# Tuning a minibinder against a Neisseria isomerase

The target was 5-carboxymethyl-2-hydroxymuconate Delta-isomerase from Neisseria sp. 3986.

Target sequence: MPHLMVEISAGLAVDETKLLADLAQALYDSGEFVLGDIKSRLYRADVSLVGTGGGGQDFIAVRLLLLAGRTDAVKQALAQAVLAVLGGLPFDCKPQYSVEVVELSPLYRKA

Starting minibinder: ELEALIEALKEGDVEAFEAAMDRFLKEAKLKPSASRFLRRNLSIIFRVLKENGPEALEPAAEALSAFVEFAREVRESRQ

Co-folded model of the target and the binder:
């Protein structure tokens, strides 16, 4: 049931669909999820800066929303697996990467 | 024996790390998919440390610990 949310800086050149597919595959490989339950989307900022913009820096920020109940060890392993996919991306100038695992409220509902 | 990975990581010895990883995965007796997941991620941790130097040691050890704890929990739940 996880939601995978990817935000990238305005000018970052990346194969967006392949990135989402590779991240979903890494999550699926963990054995924690049914593949068809993993829902992914990517947002590209219309305008973005890192700091005051003087360095020409890009970023990829990932949020993984999942049901409560998993241990910190499992959640940390999932975050690290996401970082591993990002770290394998072939950039001349490496973006800044971040990953956050967020537990969904017990009030979460789906249909 | 799980500590051998941490020591090999700190020493930067690729052969010791690969040997410790093979032993760890063999002794963990996880499903093939879990073993592949762990091997891939542990190998990346070592490679990133080697490429980035000693400043990457603490993040690498943290990541390694996360995967070792993951393996213990997956084994205990008998998936």

All structures and binding outcomes here were predicted by computation, and none was measured.

## Step 1: E73R

With E73R, in the binder's fourth helix, predicted affinity fell. Glu73 had hydrogen bonded to the target's Thr71 and rested against its Thr71 and Ala73, whereas the variant could not be placed reliably. Arginine reverses the charge and cannot accept a hydrogen bond as glutamate does, which may explain the loss. Glu73 stayed.

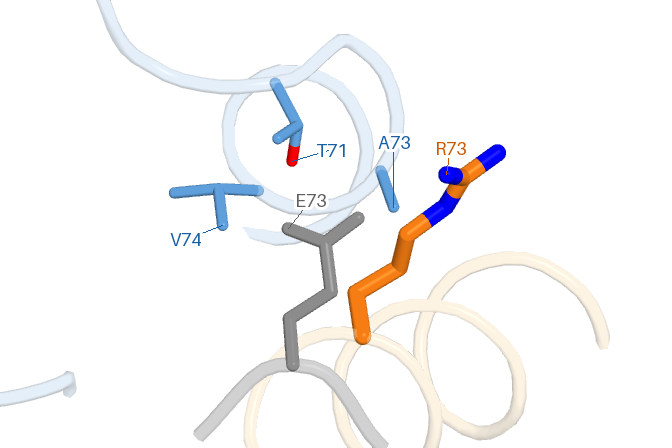
E73R near the target's Thr71, Ala73 and Val74, with the old side chain gray, the new one orange and target residues blue. Here and below, any dashes link polar atoms that lie close in one sampled model; the text follows the consensus of the predictions, so the two can differ.

## Step 2: F67I/F70H

F67I/F70H, both in helix 4, made the modelled interaction much weaker. Phe67 had covered the target's Ala77, Gln80 and Ala81, and Phe70 its Val74 and Ala77. The variant's position was uncertain. Smaller isoleucine and more polar histidine probably suited this largely nonpolar surface poorly, though their effects could not be separated. Both phenylalanines were kept.

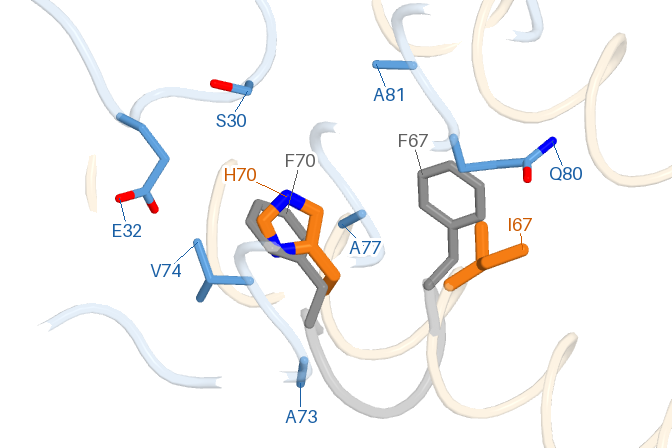
F67I/F70H with target residues including Val74, Ala77, Gln80 and Ala81.

## Step 3: E69M

E69M, also in helix 4, was predicted to be harmless, but brought no gain. Glu69 had leaned on the target's Ala73, which methionine only grazed. Losing the charge made little difference, suggesting a peripheral position. The starting sequence remained the best design so far.

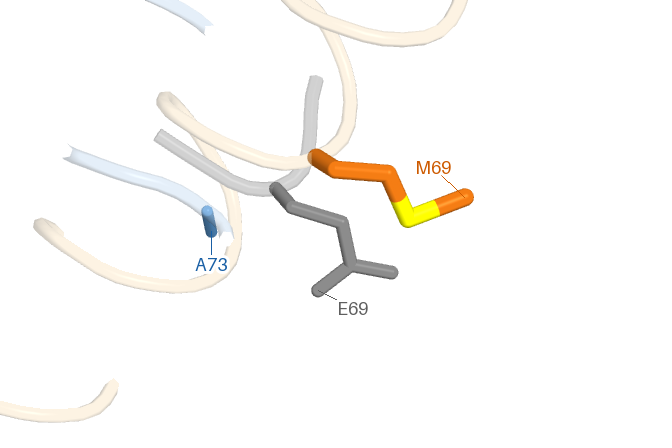
E69M beside the target's Ala73.

## Step 4: F37S

Predicted affinity dropped sharply with F37S, in helix 3. The Phe37 ring had bridged two target helices, meeting Asp29 and Ser30 on one and Ala81 on the other. With serine, no dependable binding arrangement emerged. Such a small, polar side chain presumably left that space unfilled, and the mutation was discarded.

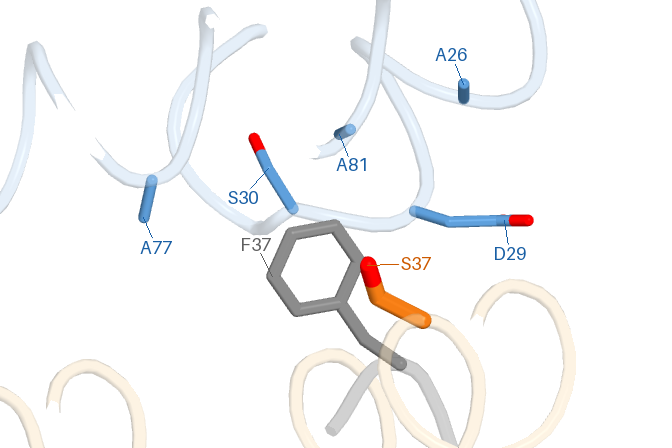
F37S among the target's Ala26, Asp29, Ser30, Ala77 and Ala81.

## Step 5: I6L/S33R

I6L/S33R raised predicted affinity. Binder position 6, in helix 1, had no lasting contact with the target in either form. In helix 3, Ser33 had only brushed the target's Asp29, while Arg33 lay against Tyr28 and Asp29 and hydrogen bonded to Tyr28.

Arginine's reach and positive charge suit an acidic neighborhood, making it the likelier contributor, although this step did not isolate it. Both mutations were carried forward.

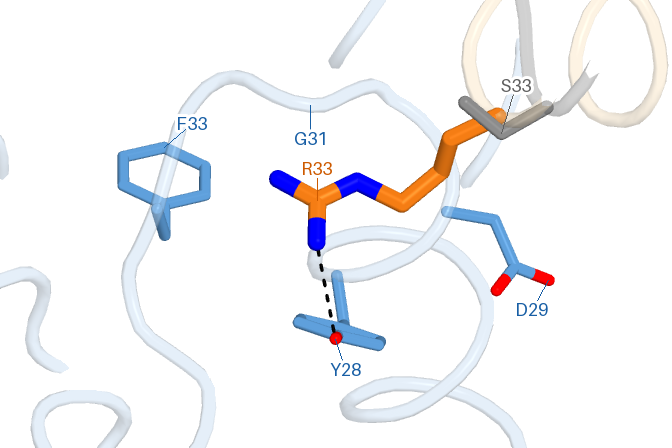
S33R with the target's Tyr28, Asp29, Gly31 and Phe33.

## Step 6: A34V

The modelled interaction got stronger with A34V, in helix 3. Alanine had made no consistent target contact, but valine lightly touched the target's Asp29, Ser30 and Gly31. The binder's Phe70 also picked up a contact with the target's Glu32. A little extra bulk may have improved the fit where the target helix runs into a loop. Val34 joined the best design so far.

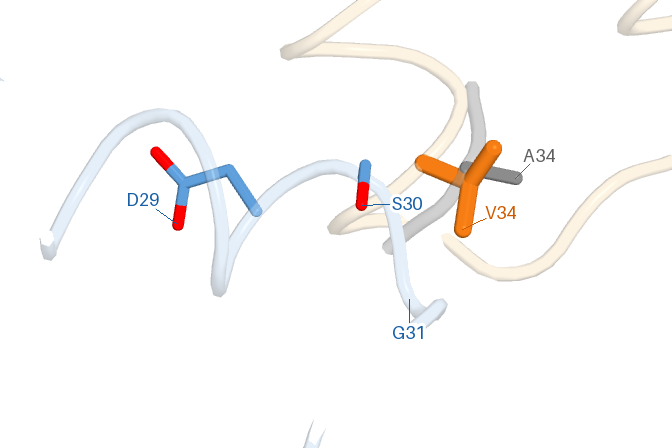
A34V next to the target's Asp29, Ser30 and Gly31.

## Step 7: N41I/S77R

Predicted affinity was higher with N41I/S77R. In helix 3, Asn41 had contacted the target's Ala81, and isoleucine extended that coverage to Ala84. In the loop after helix 4, Ser77 had no regular partner, whereas Arg77 formed a salt bridge with the target's Glu32.

Each change made chemical sense, matching hydrocarbon to alanines and a positive charge to a negative one. Their shares of the gain were unresolved, and both were kept.

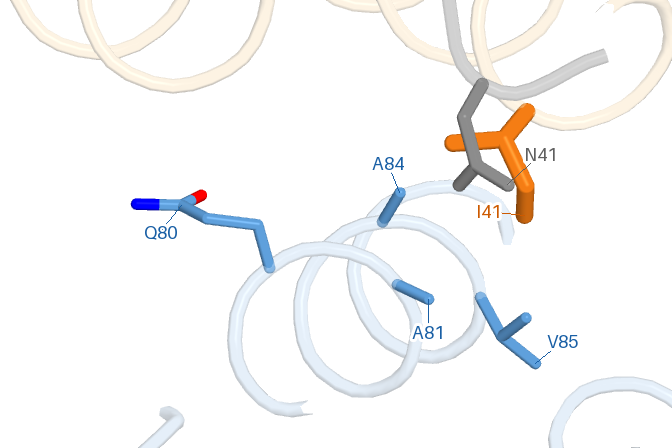
N41I with the target's Gln80, Ala81, Ala84 and Val85.

## Step 8: A63I/E73D

A63I/E73D, both in helix 4, was predicted to be very harmful. Binder residue 63 met the target's Gln80 as either alanine or isoleucine, so the added bulk found no new partner. Glu73 had rested on the target's Thr71, but the shorter aspartate contacted Val74 instead. Crowding at 63 or lost reach at 73 could have been responsible. Neither mutation was adopted.

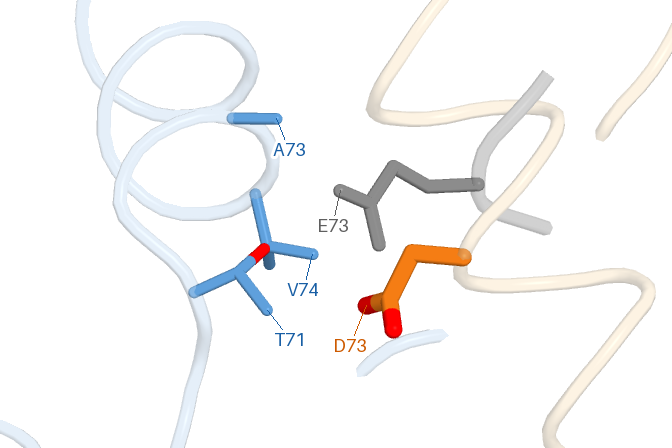
E73D near the target's Thr71, Ala73 and Val74.

## Step 9: R47K/A66Y

The modelled interaction weakened greatly with R47K/A66Y. In helix 3, Arg47 had skimmed the target's Gly88, a contact that lysine did not maintain. In helix 4, Ala66 had touched the target's Gln76, while tyrosine hydrogen bonded to it and also reached Gln80.

These added contacts did not explain the decline. The ring may have been awkward to accommodate, or the arginine more useful than it looked. The pair was rejected.

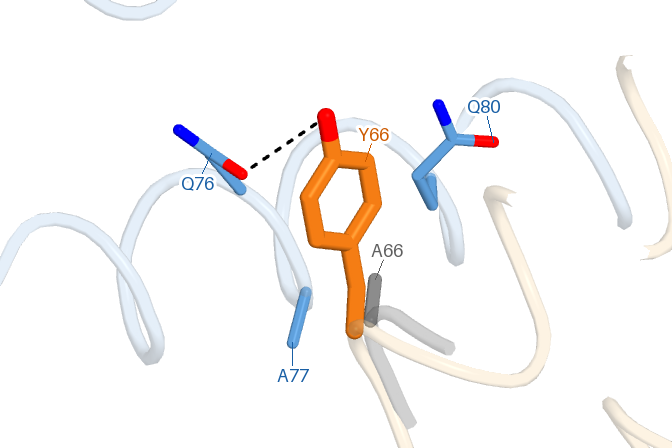
A66Y alongside the target's Gln76, Ala77 and Gln80.

## Step 10: R77F

R77F, in the binder's terminal loop, lowered predicted affinity substantially. The salt bridge to the target's Glu32 disappeared, and phenylalanine found no stable partner. The binder's Phe70 also lost the target's Ser30 and Glu32, although Arg33 regained a hydrogen bond to the target's Tyr28 that had lapsed. The result suggested that this spot called for charge more than nonpolar bulk, so Arg77 stayed.

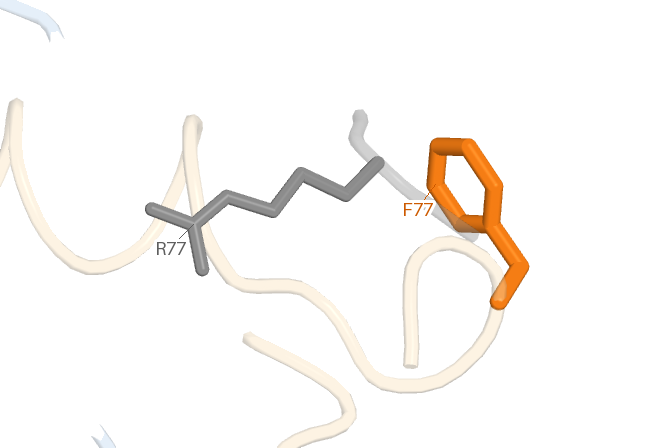
R77F with the old binder overlaid on the new pose, and no target residue near enough to draw.

## Step 11: I45A

Predicted affinity fell steeply with I45A, in helix 3. Ile45 had only grazed the target's Ala84, and alanine lost that touch. So faint a contact hardly accounted for the effect. Isoleucine may also have supported the binder's own helix packing, and it was retained.

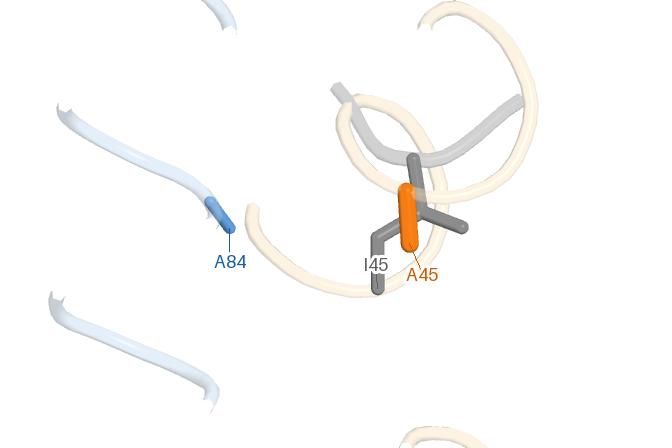
I45A near the target's Ala84.

## Step 12: R33D

R33D, in helix 3, left the modelled interaction far weaker. Arg33 had lain along the target's Tyr28 and Asp29, whereas aspartate scarcely reached Asp29. The binder's Phe70 lost the target's Ser30 too. Shortening the side chain while putting a negative charge beside another probably carried a double cost. The mutation was dropped.

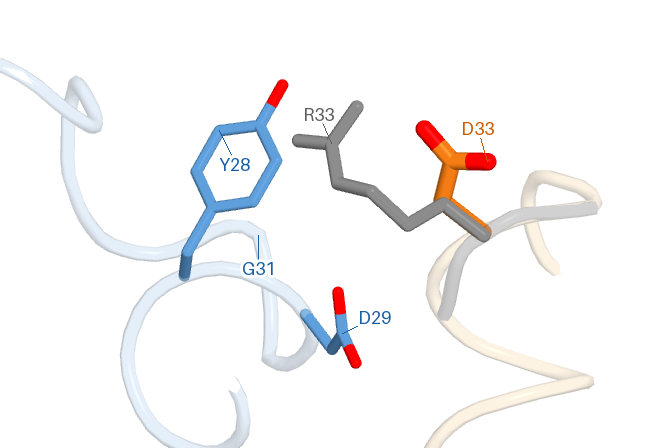
R33D with the target's Tyr28, Asp29 and Gly31.

## Step 13: F37Y/E69Y

Predicted affinity was much lower with F37Y/E69Y. Phe37, in helix 3, had nestled against the target's Asp29, Ser30 and Ala81, while Glu69, in helix 4, just touched its Ala73. The variant's placement was too uncertain to assign new contacts.

Given the earlier tolerance of methionine at 69, an added hydroxyl in the snug site around 37 seemed the likelier problem, but neither tyrosine was tested alone. Both were left out.

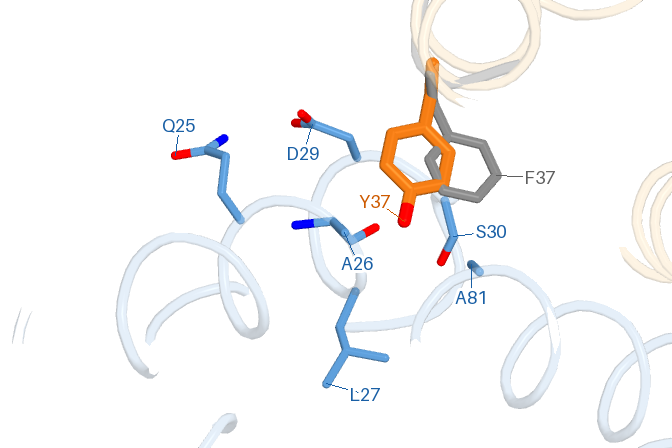
F37Y, with the variant overlaid on the earlier design's pose, among target residues including Ala26, Asp29, Ser30 and Ala81.

## Step 14: R33G

R33G was predicted to be harmful. Glycine gave up this helix 3 residue's packing against the target's Tyr28 and kept only a faint touch on Asp29. Again, the binder's Phe70 lost the target's Ser30. The decline was smaller than with aspartate, consistent with arginine's contacts being useful and a negative charge adding a further penalty. Arg33 remained.

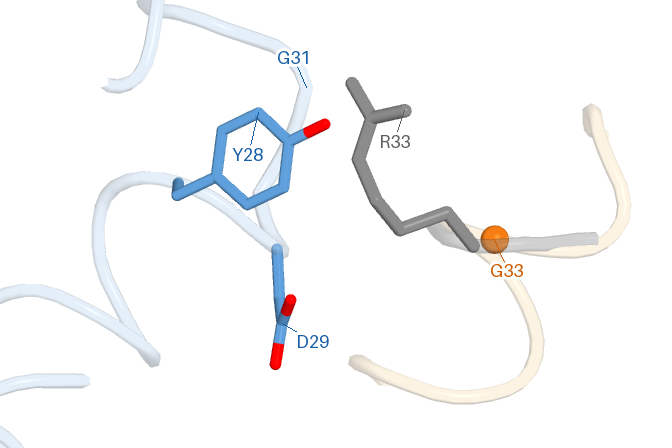
R33G beside the target's Tyr28, Asp29 and Gly31.

## Step 15: A66I

With A66I, in helix 4, predicted affinity rose. Alanine had reached only the target's Gln76, while isoleucine spread across Gln76, Ala77 and Gln80. A compact, branched side chain plausibly fitted the alanine and the hydrocarbon stretches of the glutamines. The gain came even though the binder's Phe70 lost the target's Ser30 and Glu32, suggesting those contacts were dispensable. This became the best design so far.

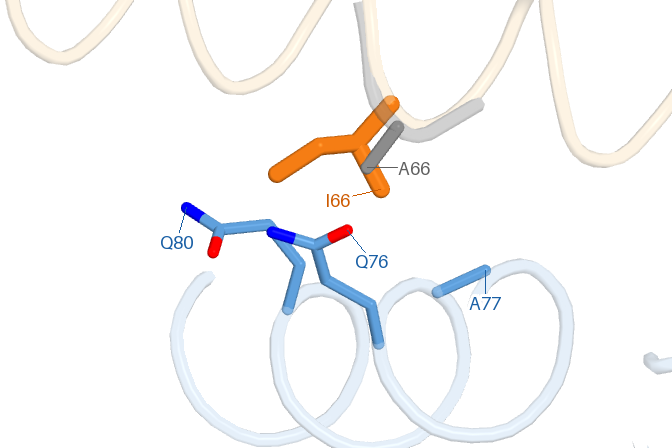
A66I against the target's Gln76, Ala77 and Gln80.

## Step 16: E7R/R40L

E7R/R40L caused a large fall in predicted affinity. Binder position 7, in helix 1, had no persistent target contact before or after. Arg40, in helix 3, had lightly touched the target's Asp22, Ala26 and Val85, and leucine held none of them. Losing a positive charge near Asp22 may have mattered, though an indirect effect of E7R could not be excluded. The pair was not kept.

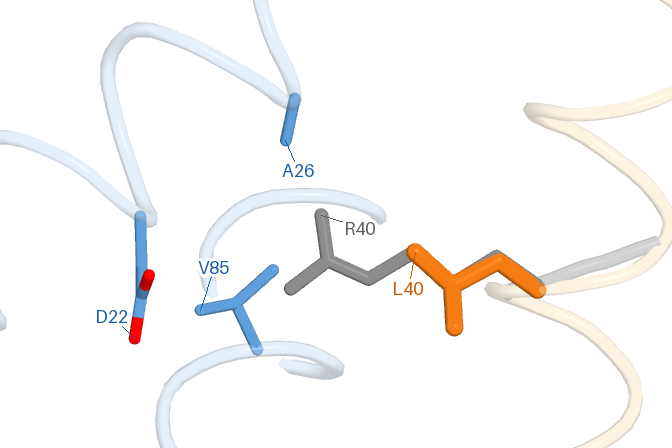
R40L near the target's Asp22, Ala26 and Val85.

## Step 17: E69D

E69D left predicted affinity essentially unchanged. The slight contact between this helix 4 residue and the target's Ala73 vanished with the shorter aspartate. As with methionine, the position appeared to contribute little, and Glu69 stayed.

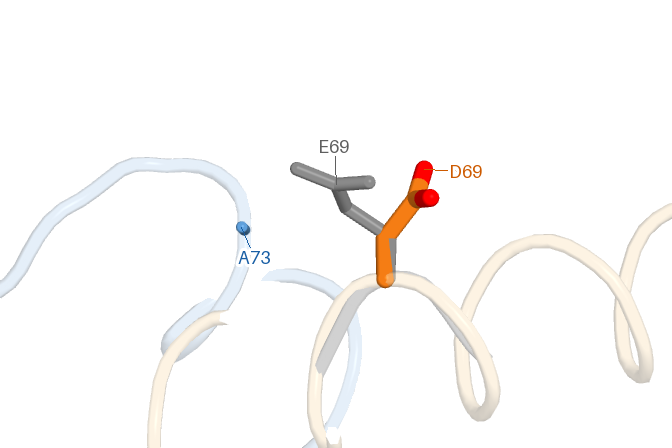
E69D beside the target's Ala73.

## The final design

The best design overall came from step 15 and carried I6L/S33R/A34V/N41I/A66I/S77R. Its predicted affinity was much higher than the starting design's, and its interface was modelled with confidence.

Final sequence: ELEALLEALKEGDVEAFEAAMDRFLKEAKLKPRVSRFLRRILSIIFRVLKENGPEALEPAAEALSIFVEFAREVRERRQ

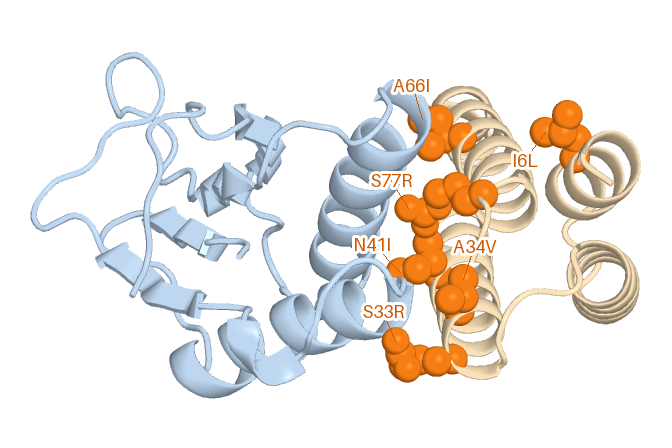
The final complex, with the target pale blue, the binder pale orange and side chains that differ from the start as orange spheres.

## What this target wants from a binder

The predictions favored a nonpolar center built on binder helices 3 and 4. Phe37 spanned the target's Ala26, Asp29, Ser30 and Ala81, while Phe67 and Phe70 covered the stretch from its Val74 to Ala81. Around those rings, branched hydrocarbon side chains fitted well: Ile41 and Ile44 at the target's Ala84, Ile66 across its Gln76, Ala77 and Gln80, and Val34 at the edge.

At the rim, the models preferred long charged side chains. Binder Arg33 hydrogen bonded to the backbone of the target's Tyr28 and lay against Asp29, Arg77 paired with the target's Glu32, and Glu73 rested on its Thr71 and Ala73.

The predictions argued against serine at binder position 37, aspartate or glycine at 33, arginine at 73, phenylalanine at 77 and trimming Ile45. Replacing Arg40, Arg47, Ala63, Phe67 or Phe70, shortening Glu73, or putting tyrosine at 37, 66 or 69 also fared badly in the models, but only in pairs, so individual blame remained uncertain. Position 69 accepted methionine or aspartate with no predicted benefit.